Tuning a nanobody against a bacterial cyclic nucleotide-binding domain protein

The target is a bacterial protein containing a cyclic nucleotide-binding domain. The site combines a helix near its N-terminus, the loop leading into that helix, and neighbouring strands. No binding was measured here: the structures are computed, and each outcome is a model's plausible guess.

Target sequence: MQETPSLQDNYRVLELLRSIDKFKPFSEDDLQALLRLGRLRKFDADEIIIREGEDDSWIYFLLTGSAAVMKHQKRVRTFNRSGDIFGEMSILDGQPRSATIRATKVTLLLGVDGSLINSKYKENNLAFCYTLYRLFAEVLAERLRLTTAENVELHRQLQHHQSGR

Starting nanobody: EVQLVESGGGLVQPGGSLRLSCAASGFDFDLFGMSWVRQAPGKGLEWVSYIDDGGSTTNYADSVKGRFTISRDNSKNTLYLQMNSLRAEDTASYYCARSLYGPDFPDVWGQGTLVTVSS

Modelled complex:
Amino acid sequence: MQETPSLQDNYRVLELLRSIDKFKPFSEDDLQALLRLGRLRKFDADEIIIREGEDDSWIYFLLTGSAAVMKHQKRVRTFNRSGDIFGEMSILDGQPRSATIRATKVTLLLGVDGSLINSKYKENNLAFCYTLYRLFAEVLAERLRLTTAENVELHRQLQHHQSGR
Amino acid sequence: EVQLVESGGGLVQPGGSLRLSCAASGFDFDLFGMSWVRQAPGKGLEWVSYIDDGGSTTNYADSVKGRFTISRDNSKNTLYLQMNSLRAEDTASYYCARSLYGPDFPDVWGQGTLVTVSS
């Protein structure tokens, strides 16, 4: 894994973020806050981005590349769109990482240390924190809808199998 | 939309020369550093060279130093790689890339152009 220092005043990353739909709810001040707190992190194919059971609170926004959520060496979810977010659950519930996330090709992420957001930054940057947590809520709502649709389909398949006996 | 289009690849004999071009569009080319990266058949990506946004700072992989020259023409939104004294191990697909932070953080890639060095 390679990483940069703080992205404060990095106009190139700022321009990229403005072009990604997921970042459109952020004001200019919010994007500047992301850059101050953020770093680029680059992972080679097959590198571990997040290891299950670790007590870390990095939040990642996908810029380019692809990552997969792994359970028992099986891929259970893929992130491959610019602006995809992962790692947010540890900042929301304070628990160790629930799954391993592995890069599936060379992957470039915007990383933010969630511990800084929870402890020190929150008191002085309420608008930014509101926007960020609203974004997390939107991401979790979409994942819940997708999981619910999969559950309904699995139940339909089980009912069809039982009926066909 | 941001696009990078490489051209100038082909078949060349060992010891020969080739000039690659990369046409950039959809962004302010003169604000970004640029890289060449290559991939030999069945191999991983290998960084080749980097040039900063103004063209004043260049860097090269040890494997190509003294043989390859990176340059850019910001008035034409074009990146170049002059390749001299080509060897069989230079056979690869060559990609240009836009960089966000020095040579190690590319975000946009071209489709590549194939260079084959063979007798």

Residues are numbered sequentially along each chain, not by an antibody scheme. The target's helix presents Y11, R12, V13, E15 and L16, its loop supplies Q2, E3, T4, P5 and N10, and its strands add L40, K42, T64 and L108. The starting binder meets the helix with CDR1 and CDR2, while CDR3 touches all three parts. Each mutant is built on, and compared with, the best design so far.

Carrying F32R and F105S, the binder is probably much weaker than the starting design. Its F32 in CDR1 lies against the target's R12, and its F105 in CDR3 nestles among the target's Q2, E3, T4, L40, K42 and L108. The mutant cannot be placed reliably. Arginine would bring like charges together and serine would leave a gap, so either could be responsible. Both are dropped.

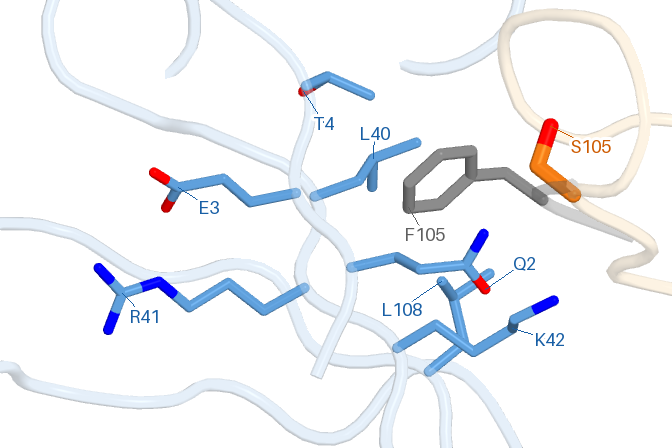
F105S overlaid on the earlier pose near the target's Q2, T4, L40 and L108, with the old side chain gray, the new one orange and target residues blue. Each close-up shows one of several predicted models, with close polar atoms joined by dashes; the description keeps to bonds found in a majority of the models.

If the binder is edited by L31Y and L100D, it is predicted to bind far less strongly. Its L31 in CDR1 makes a backbone hydrogen bond to the target's R12, while L100 in CDR3 rests on R12, V13, L16 and L40. No dependable pose emerges. Burying aspartate in that largely oily patch is probably costly, though the bulkier tyrosine may contribute. The starting design stays.

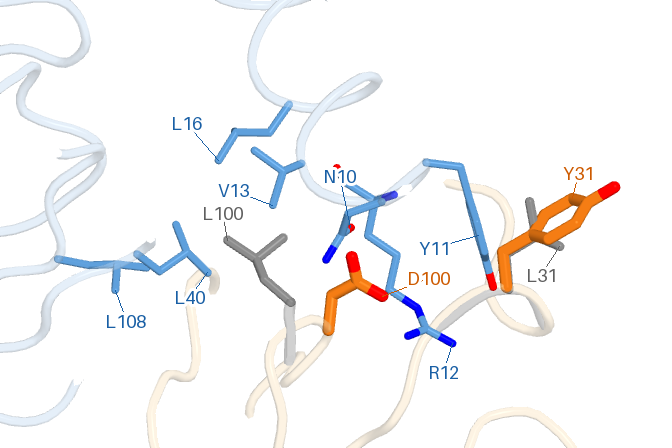
L100D and L31Y overlaid on the earlier pose, beside the target's Y11, R12, V13, L16 and L40.

In the model, L31T with D53K appears to compromise binding severely. The binder's D53 in CDR2 forms a salt bridge with the target's R12, and lysine would turn that attraction into repulsion. Threonine could in principle keep the backbone bond at 31, but the mutant's position is too uncertain to tell. Neither is kept.

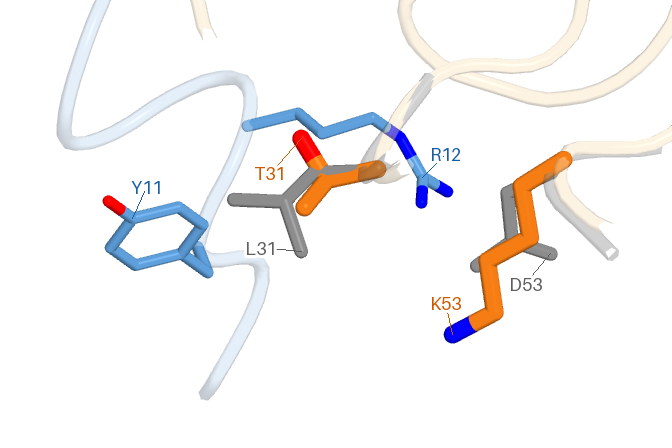
L31T and D53K beside the target's Y11 and R12.

When you put L31I and Y101V into the binder, predicted affinity falls. The binder's Y101 in CDR3 lies against T4 and P5 in the target's loop. Aromatic rings pack well on proline, and valine may be too short to reach. With no trustworthy pose, the effect of isoleucine on the bond to the target's R12 is unknown. The pair is discarded.

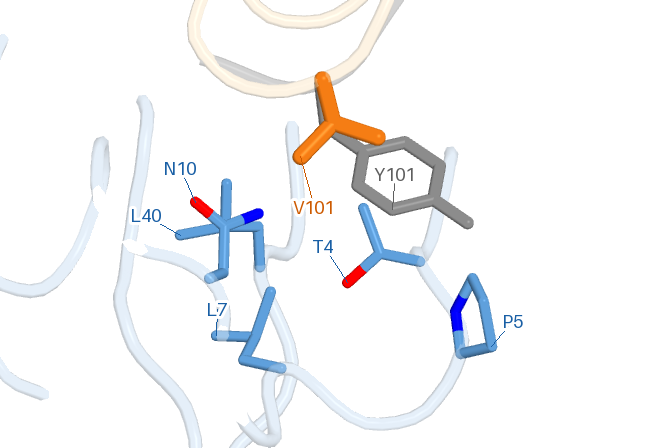
Y101V with the target's T4, P5 and N10.

Next comes the G33D and S99Q mutant. The predicted verdict is an improved binder. The binder's G33 in CDR1 only grazes the target's R12, whereas D33 forms a salt bridge with it. Position 99 in CDR3 remains marginal, and the binder's D53 gains a hydrogen bond to the target's Y11. A second carboxylate on the arginine is the likeliest explanation, although the mutations are not tested separately. This becomes the best design so far.

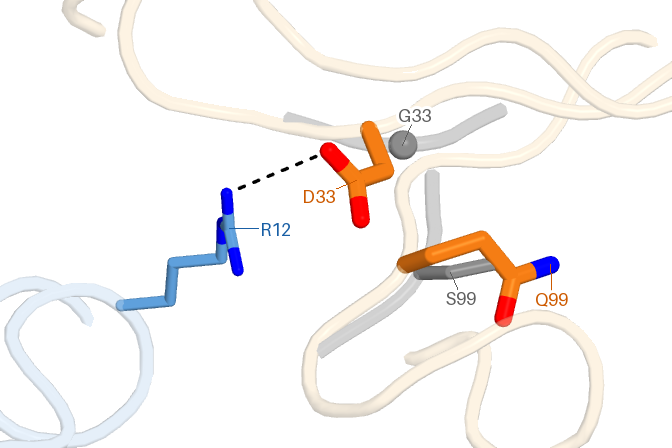
G33D and S99Q around the target's R12.

Once D33G and Q99N are made, the binder is expected to grip much more loosely. Glycine removes the new salt bridge to the target's R12, asparagine shortens a side chain that hardly meets it, and the pose becomes uncertain. This fits an important role for the binder's D33 without isolating it. D33 and Q99 stay.

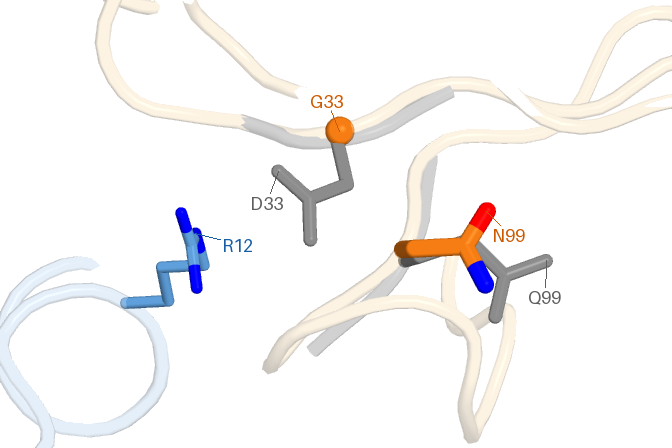
D33G and Q99N overlaid on the earlier pose, next to the target's R12.

Carrying D53E and D107L, the binder is probably far weaker than the best design so far. Its D53 bonds to the target's Y11 and R12, and its D107 in CDR3 touches the target's L16. Keeping the charge at 53 and pairing leucine with leucine both sound reasonable, yet no credible pose results. Glutamate may be too long, or D107 may help shape its loop. Both aspartates are retained.

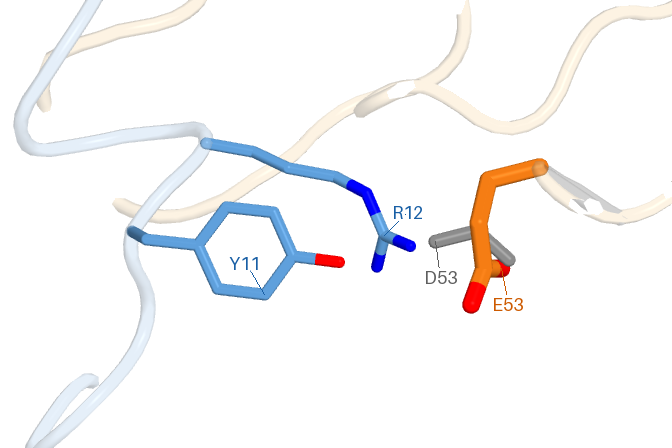
D53E overlaid on the earlier pose, with the target's Y11 and R12.

If the binder is edited by F32L and Y101I, it is predicted to bind much less strongly. Its F32 now lies against the target's E15 as well as R12, and Y101 still covers T4 and P5. The mutant has no convincing placement. Both replacements are hydrophobic, which suggests that at least one position needs a broad, flat ring. The rings stay.

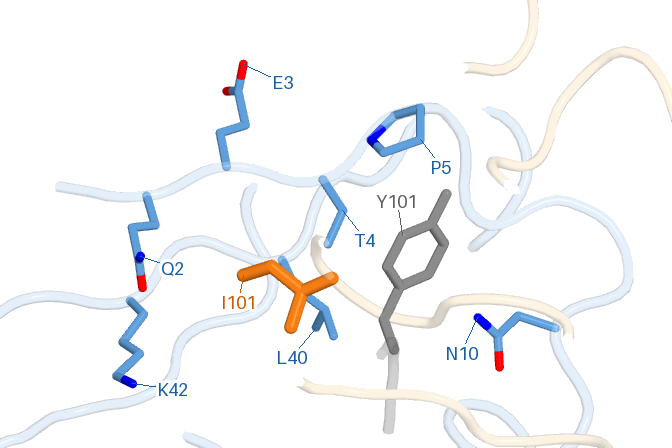
Y101I with the target's T4, P5, N10 and L40.

By the calculation, D28T with L31I appears to boost binding. The binder's D28 in CDR1 sits at the fringe of the target's E15, and threonine stays there without the like charge, perhaps easing repulsion. At 31, isoleucine keeps the backbone bond to the target's R12 and rests on E15, giving up the backbone bond and packing that leucine has by now formed with Y11. The binder's F105 also regains contact with the target's L108. Both mutations are carried forward. Since L31I is acceptable here, Y101V looks the likelier cause of their earlier joint loss, though the background differs.

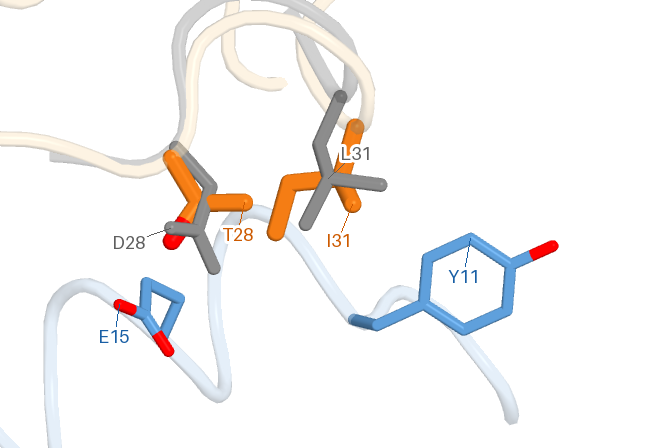
L31I and D28T beside the target's Y11 and E15.

When you put I31F and F105V into the binder, predicted affinity drops sharply, and the model cannot settle on a pose. Phenylalanine may crowd the place where the binder's I31 meets the target's R12 and E15. Valine probably cannot span from the target's loop to its strands as F105 does. Neither is adopted.

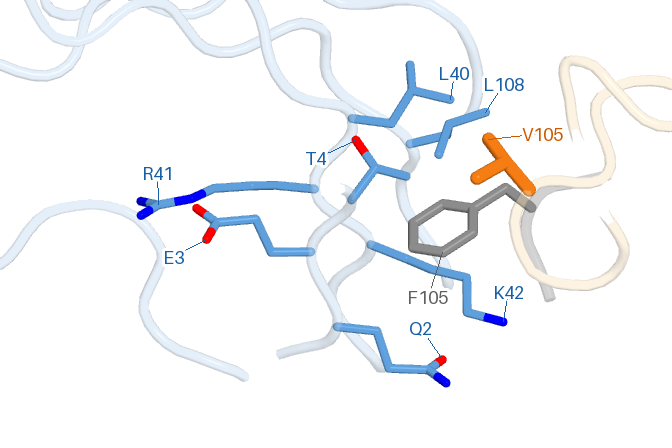
F105V overlaid on the earlier pose, among the target's Q2, T4, L40, K42 and L108.

Next comes the D33L and F105L mutant. The predicted verdict is a badly impaired binder. Leucine at 33 cannot form the salt bridge with the target's R12, and leucine at 105 offers less surface to the target's loop and strands. Without a reliable pose, the two effects cannot be separated. The pair is set aside.

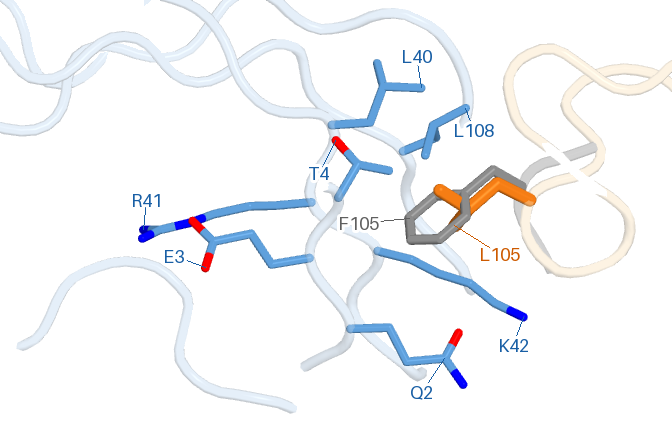
F105L with the target's Q2, T4, L40, K42 and L108.

Once D104N and P106A are made in CDR3, the binder is expected to grip more tightly. Its residue 104 hydrogen-bonds to the target's K42 through the backbone before and after, and residue 106 only brushes the target's L108 in either form. These contacts do not explain the gain. Elsewhere, the binder's T28 acquires a hydrogen bond to the target's E15, so the nanobody may sit a little differently. This is now the best design so far.

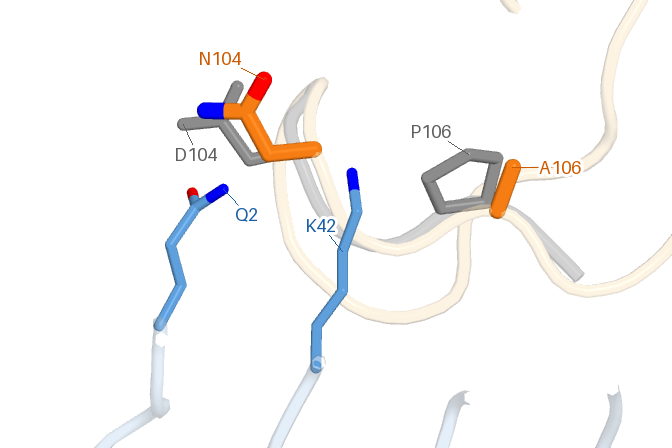
D104N and P106A near the target's Q2 and K42.

Carrying F27Y and Q99R, the binder is probably much weaker. Its F27 in CDR1 scarcely reaches the target's E15, and Q99 scarcely reaches R12, yet the mutant loses any dependable pose. Arginine might repel the target's R12 or compete for the binder's own aspartates, but such light contacts give no firm explanation. Both are dropped.

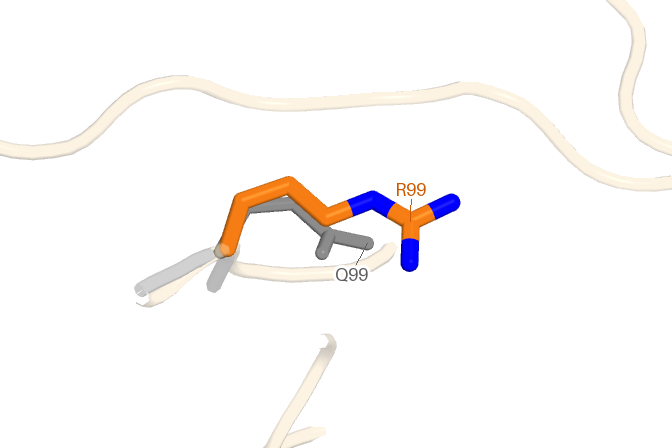
Q99R, with no target residue close enough to be drawn.

If the binder is edited by F32Q and F105H, it is predicted to bind far less strongly. Glutamine removes the ring lying on the target's R12 and E15. Histidine keeps a ring at 105, but a smaller, more polar one that may suit the target's L40 and L108 poorly. The placement is again uncertain, and both phenylalanines stay.

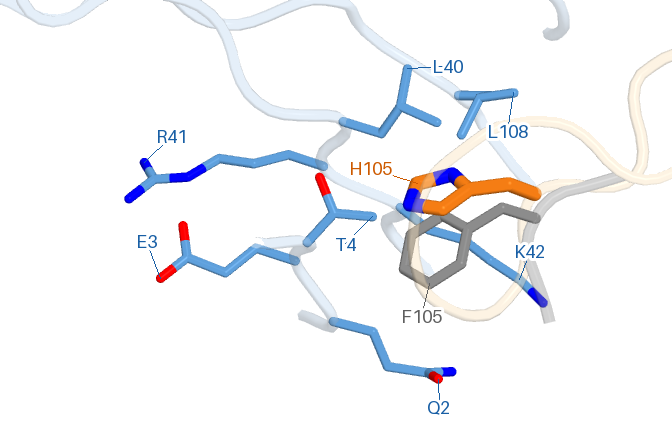
F105H overlaid on the earlier pose, among the target's Q2, T4, L40, K42 and L108.

In the model, F32Q with D53Q appears to compromise binding heavily. Here a pose survives. The binder's Q32 still touches the target's R12 but loses E15, and Q53 hydrogen-bonds to Y11 and R12 without the salt bridge. Neutral hydrogen bonds and a slimmer side chain apparently cannot replace the charge and ring together. Neither mutation is kept.

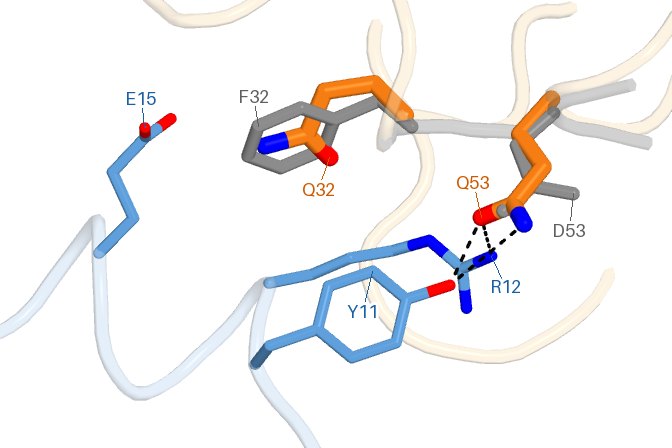
D53Q and F32Q with the target's Y11, R12 and E15.

When you put D33G and F105V into the binder, predicted affinity falls steeply. The mutant gives up both a salt bridge to the target's R12 and the large ring between the target's loop and strands, and no reliable pose remains. It is discarded.

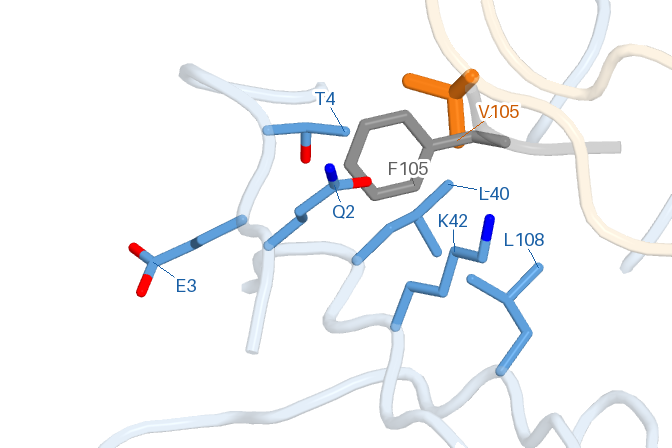
F105V with the target's Q2, T4, L40, K42 and L108.

The best design overall carries D28T, L31I, G33D, S99Q, D104N and P106A. It is predicted to bind far better than the start, with a confidently modelled interface.

Final nanobody: EVQLVESGGGLVQPGGSLRLSCAASGFTFDIFDMSWVRQAPGKGLEWVSYIDDGGSTTNYADSVKGRFTISRDNSKNTLYLQMNSLRAEDTASYYCARQLYGPNFADVWGQGTLVTVSS

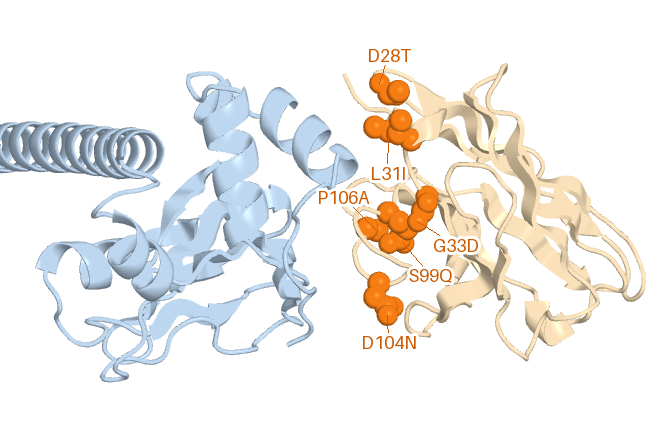
The final complex, with the target pale blue, the binder pale orange and side chains that differ from the start as orange spheres.

The predictions favor a binder that surrounds the target's R12 with aspartates at 33 and 53, a phenylalanine at 32 and a backbone bond from 31, where isoleucine fits. Beside the target's E15, they favor a neutral hydrogen-bonding residue such as the binder's T28. In CDR3, they favor leucine at 100 on the target's V13, L16 and L40, tyrosine at 101 on T4 and P5, and phenylalanine at 105 between the loop and strands, with 104 bonding to K42 through the backbone. Because mutations come in pairs, each preference is an inference. The changes to avoid appear to be adding positive charge near the target's R12, altering the aspartates that hold it, burying a charge at binder position 100, and shrinking the rings at 32, 101 or 105.